A minibinder against a Deinococcus malanensis ArsR/SmtB family transcription factor

The target was an ArsR/SmtB family transcription factor from Deinococcus malanensis.

Target sequence: MSPAVHHDVLRALADPTRQQILEVLLQAEEARRRGECFAGTISQALGLSQPTISHHMKVLVDAGLISAKKKGTSVYYCLSHQGFQVLHDHLAPYLTATSESKETT

Starting binder sequence: SLSKKEIKKARRGYFSDIIELLLALSDIRERREEEGESGEAEEEEARAEKALISALSEYRFLSRILNQ

Predicted starting complex, target first:
Amino acid sequence: MSPAVHHDVLRALADPTRQQILEVLLQAEEARRRGECFAGTISQALGLSQPTISHHMKVLVDAGLISAKKKGTSVYYCLSHQGFQVLHDHLAPYLTATSESKETT
Amino acid sequence: SLSKKEIKKARRGYFSDIIELLLALSDIRERREEEGESGEAEEEEARAEKALISALSEYRFLSRILNQ
């Protein structure tokens, strides 16, 4: 995978608004797994206009962090593995260095 | 004492720092590849890696607090 594609993923993740969008989508997915309805919308949760939301969603889709799915006439978004694998691969060398061995007095 | 909302906001700040440091490391390594090795470039990379490890440690610490 080229460095330009990896930078696109990282730049998509750097924006606090897109981080909050991903948090909302994760909450919605967790609610569905518990058999609950998620009542909130991204617009209501974040106070953003539809054009602003559409822009952020396009950036996230293009980065492989979310996927757009159709269900009838509606579109919904799911978290996607591809972009998060890129993040994990960049962090993997450092995960051991920040491990539980930090116990001292 | 900090609320869960304040802790989550701080954690997002560390996450942003982590991402910016990953981008910076990519830029540093590209410059070293183009210009060759130097002591100054080696130190720049080491400082960025140390900052990344620190930010990641803080992020993981706050995550543990939120899960308690």

All structures and effects on binding described here were computed, not measured.

L56Y was predicted to be neutral for binding relative to the parent, the best design at the time. In the binder's second helix, L56 lay against target Y94, L95 and T98. Tyrosine kept all three and reached target L91, while binder I53 picked up target A97. The site apparently had room for a ring but gained little from it, and leucine stayed.

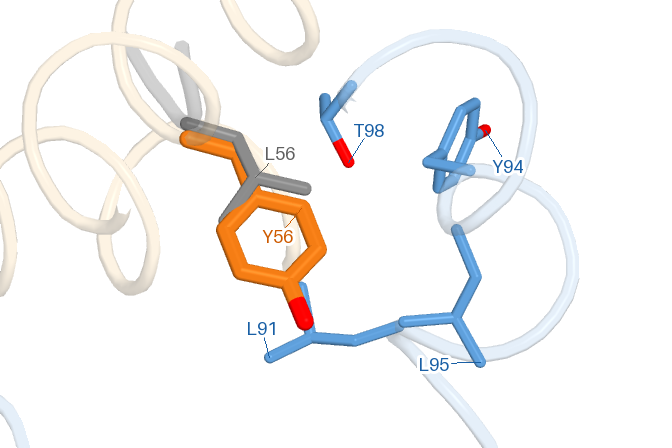
L56Y with target L91, Y94, L95 and T98, showing the old side chain in gray, the new one in orange and target residues in blue. Throughout, dashed lines are the polar contacts of just the one model drawn; the text counts only contacts that most of the models share.

The L23V/L56I variant reduced predicted binding. L23, in the binder's first helix, had packed against target H7, L10 and R11, whereas valine reached only L10. Isoleucine at 56 lost target L95. Both replacements branch close to the backbone and may have fitted less well than leucine, though their effects could not be separated.

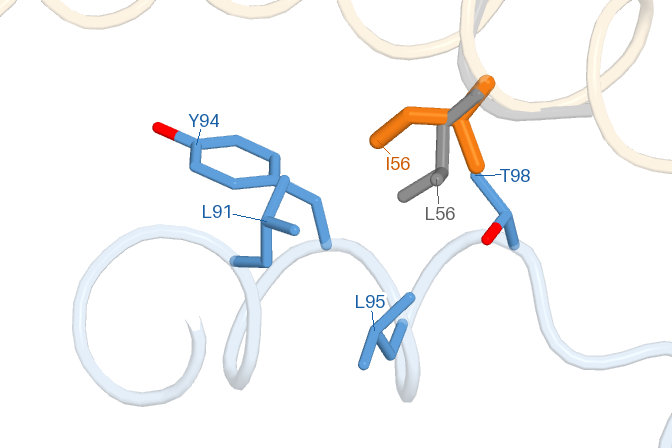
L56I with target L91, Y94, L95 and T98.

Carrying F15Y/L52Y, the binder was expected to attach much less firmly. In the parent, F15 on the first helix sat against target L13, Q19 and L87, and L52 on the second touched target Y94. The variant could not be placed reliably on the target. A buried hydroxyl at 15 or extra bulk at 52 could have been responsible.

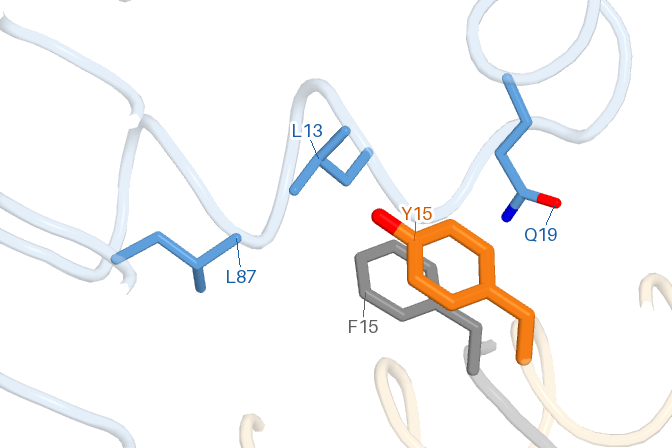
F15Y with target L13, Q19 and L87.

I53V was likely neutral for binding, according to the prediction. Both side chains packed against target Y94 from the binder's second helix, so isoleucine's extra carbon seemed dispensable. The parent was retained.

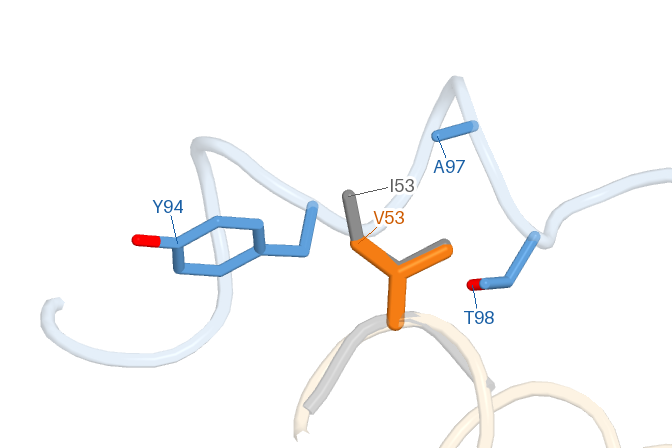
I53V with target Y94, A97 and T98.

L22A reduced modelled binding. From the first helix, L22 had bridged target L10, H90 and L91. Alanine touched only L10, and binder F15 also lost target L87. The shorter side chain probably left a gap in this largely hydrophobic patch.

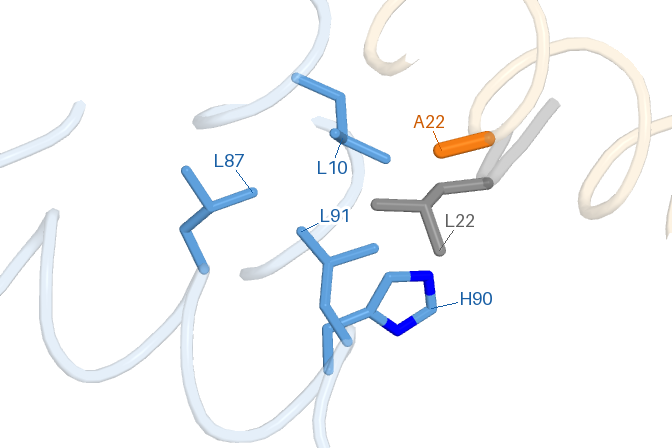
L22A with target L10, L87, H90 and L91.

With L22Y/L23V, the binder was predicted to hold far less firmly. No dependable bound structure emerged to compare with the parent, where these leucines together covered target H7, L10, R11, H90 and L91. Tyrosine may have crowded the space that alanine underfilled, but the valine could also have contributed.

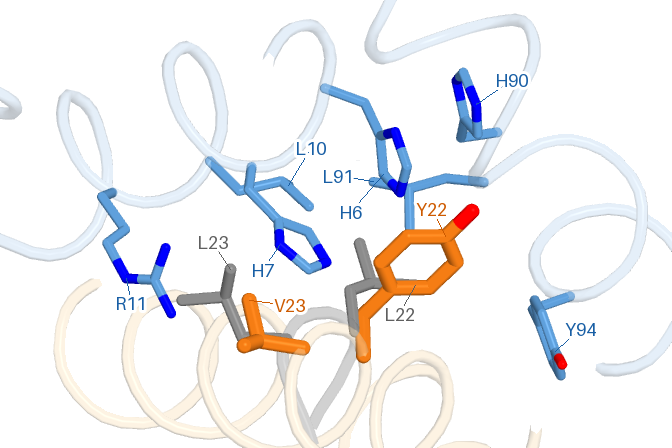
L22Y/L23V with target H6, H7, L10, R11, H90, L91 and Y94.

L52W/L56I was computed to be highly detrimental to binding. Both parent leucines rested on target Y94, with L56 extending to target L95 and T98, but the variant's binding mode was uncertain. As with L52Y, a large ring at 52 may have been hard to accommodate, although neither was tested alone.

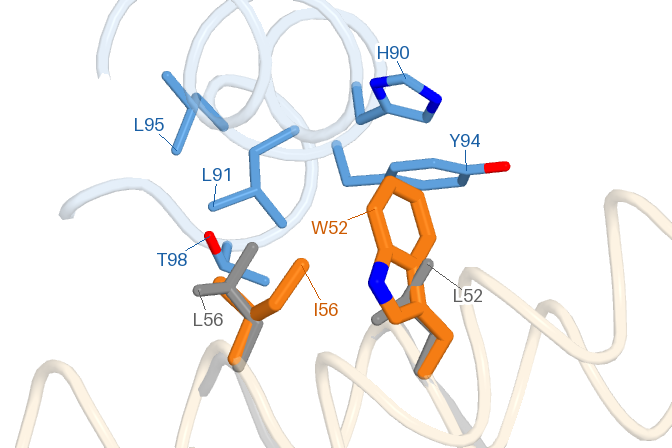
L52W/L56I, laid onto the parent's pose, with target H90, L91, Y94, L95 and T98.

The F15Q variant sharply reduced predicted binding. Glutamine formed a hydrogen bond to target Q19 but gave up the ring's packing against target L13, Q19 and L87. Binder S16 also lost its own hydrogen bond to target Q19. One polar contact had thus replaced another, leaving nothing obvious to repay the lost hydrophobic burial.

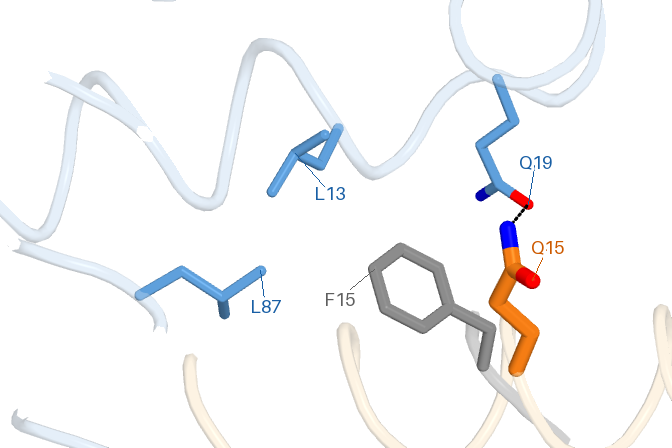
F15Q with target L13, Q19 and L87.

Carrying I19A, the binder was expected to attach more firmly. I19, on the first helix, had touched target L10, L13 and A14, and alanine kept only A14. However, binder S16 now packed against target A14, and the backbone of binder R12 made a hydrogen bond to target Q19. Removing bulk may have let the helix settle closer. This variant became the parent.

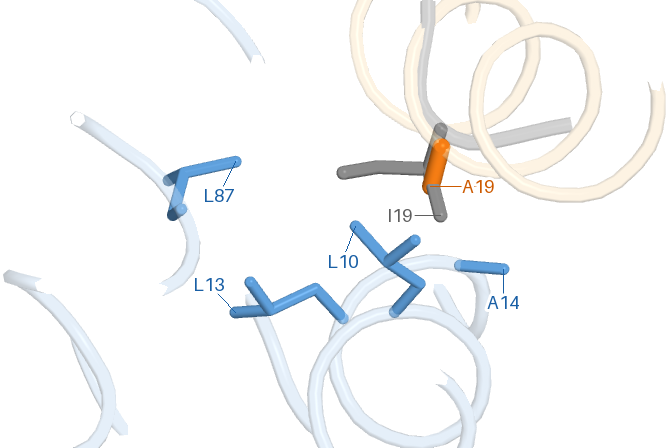
I19A with target L10, L13, A14 and L87.

S26L/D27L was predicted to be beneficial for binding. Further along the first helix, S26 had packed against and hydrogen-bonded to target H7, which D27 only grazed. L26 traded that bond for packing against target H6, H7 and H90, and L27 also lay against target H7. Binder E30 gained a hydrogen bond to target H7 and binder A19 reached target L13, while the R12 backbone bond was lost. Histidine rings offer flat faces that plausibly suited leucine. Both mutations were carried forward with I19A.

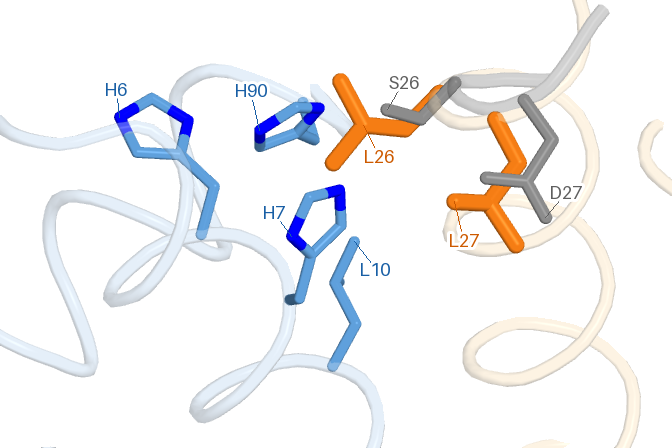
S26L/D27L with target H6, H7, L10 and H90.

L23I reduced computed binding. Isoleucine kept target L10 and R11 but lost target H7. Binder A19, E20 and E30 also lost their contacts with target L13, A14 and H7, respectively. Since the two side chains are the same size, leucine's shape appeared to matter, consistent with valine's earlier failure to reach target H7.

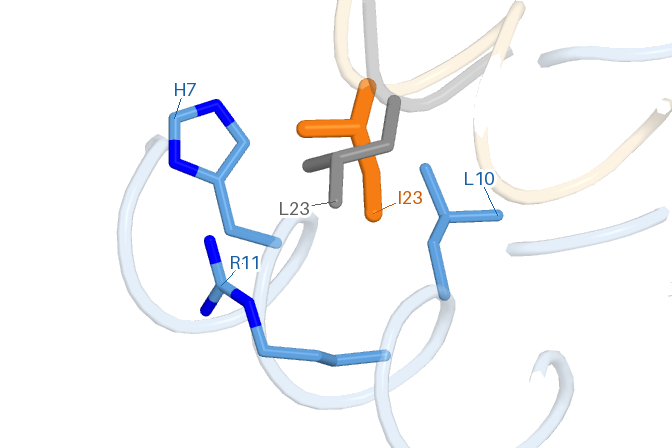
L23I with target H7, L10 and R11.

With L23W/R29M, the binder was predicted to attach much less firmly, and its position on the target was unresolved. Tryptophan may have been too large for leucine's place among target H7, L10 and R11. Methionine could not have supplied the hydrogen bond from binder R29 to target Y94. Either change might have accounted for the result.

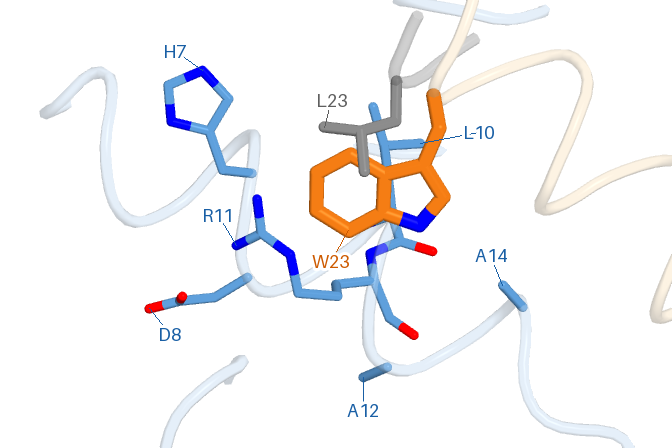
L23W, laid onto the parent's pose, with target H7, D8, L10, R11, A12 and A14.

E20N/L27D was likely neutral for binding in the model. Asparagine only brushed target A14, where binder E20 had packed, and the restored D27 hydrogen-bonded to target H7 in place of leucine's packing. The R12 backbone bond to target Q19 returned, while binder A19 lost target L13 and binder E30 lost target H7. This hinted that L26 mattered more than L27 in the earlier gain. The parent was unchanged.

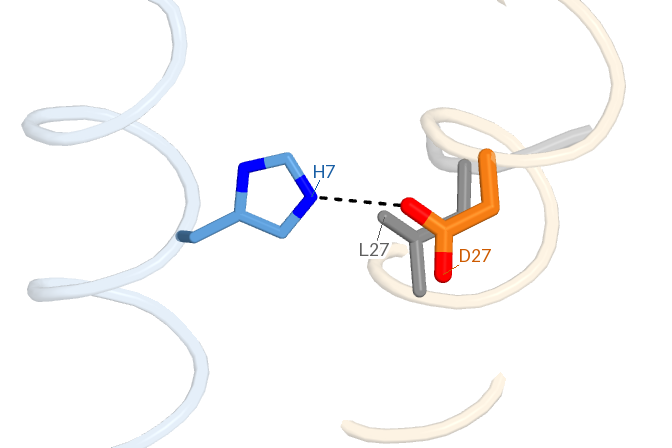
L27D with target H7.

The R60Q variant did essentially nothing to predicted binding. On the second helix, R60 had hydrogen-bonded to both the side chain and the backbone of target T98. Glutamine kept only the side-chain bond, and binder E20 lost target A14. A positive charge seemed unnecessary here, though arginine stayed.

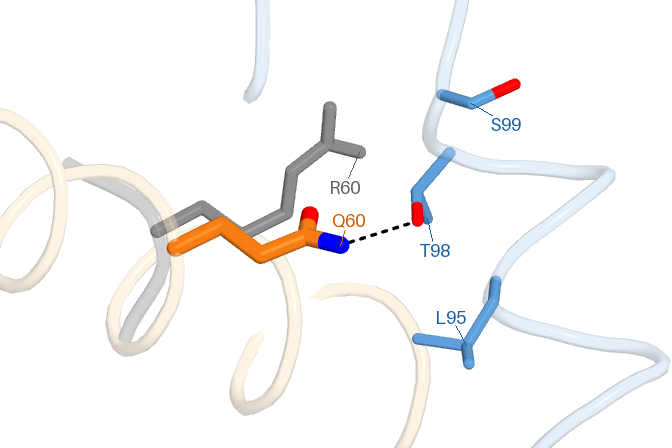
R60Q with target L95, T98 and S99.

Carrying L26V/E30D, the binder was expected to hold less firmly. Valine retained target H7 but lost target H6 and H90, and aspartate barely reached target H7, forfeiting glutamate's hydrogen bond. Binder E20 again lost target A14. Both replacements were one carbon shorter, so reduced reach at either position was a plausible cause.

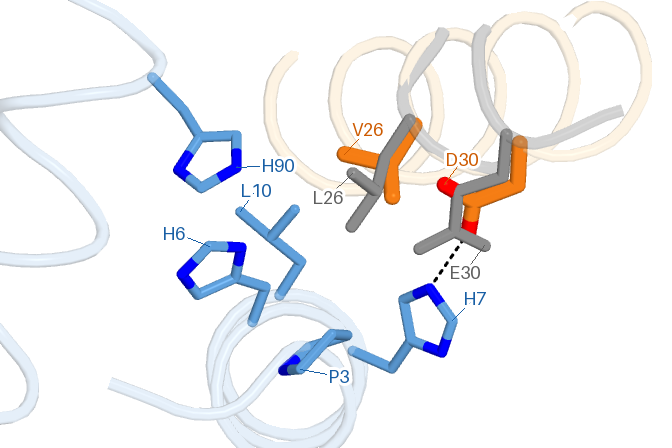
L26V/E30D with target P3, H6, H7, L10 and H90.

L2P was predicted to be strongly detrimental to binding. Neither residue, in the loop at the binder's N-terminus, made lasting contact with the target, although binder E20 lost target A14 and binder L23 lost target R11. These small changes did not explain so large an effect.

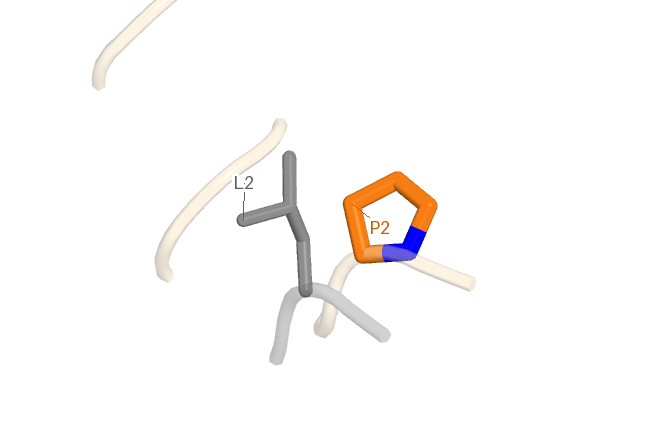
L2P, with no target residue close enough to be drawn.

The R12Y variant greatly reduced predicted binding. R12, on the first helix, had packed against target Q19 and Q20 and formed a salt bridge with target E23. The variant gave no trustworthy complex. Tyrosine lacks arginine's charge and flexibility, which probably made it a poor match for this polar patch.

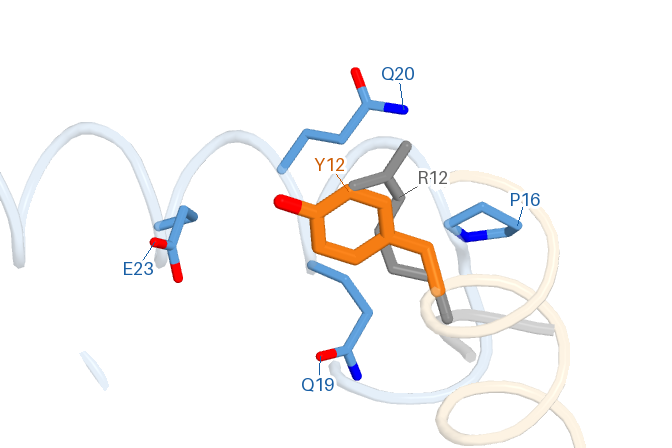
R12Y with target P16, Q19, Q20 and E23.

The best design overall was I19A/S26L/D27L. It had a confidently modelled interface and was predicted to bind far better than the starting design.

Final binder sequence: SLSKKEIKKARRGYFSDIAELLLALLLIRERREEEGESGEAEEEEARAEKALISALSEYRFLSRILNQ

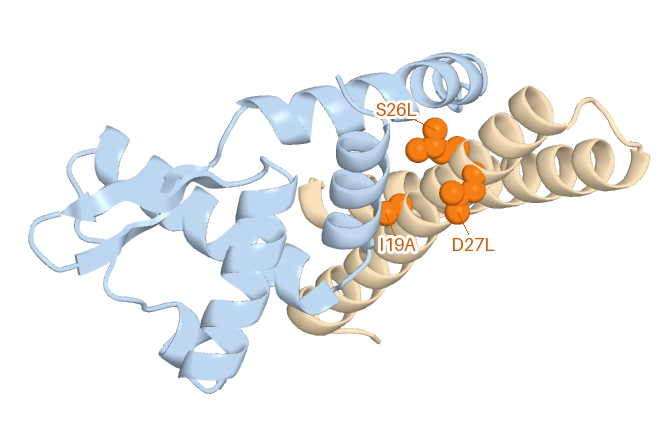
The final complex, with the target in pale blue, the binder in pale orange and side chains that differ from the start as orange spheres.

The predictions favored a closely fitted, mostly hydrophobic face on the binder's first helix. This meant phenylalanine at 15 against target L13 and L87, a small alanine at 19 against target L13 and A14, leucines at 22 and 23 around target L10, and leucine at 26 among target H6, H7 and H90. Arginine at 12, opposite target E23, was favored over tyrosine. Binder S16, R29 and E30 supplied hydrogen bonds to target Q19, Y94 and H7, respectively, but were never mutated alone.

On the second helix, binder E49, L52 and L56 gathered around target Y94. Tyrosine at 56, valine at 53 and glutamine at 60 were tolerated without predicted gain, as was the pairing of N20 with D27. The predictions argued against glutamine at 15, alanine at 22, isoleucine at 23 and proline at 2. Less certainly, because they came only in pairs, they also disfavored tyrosine at 15, aromatic rings at 22, 23 and 52, isoleucine at 56, and shorter side chains at 23, 26 and 30.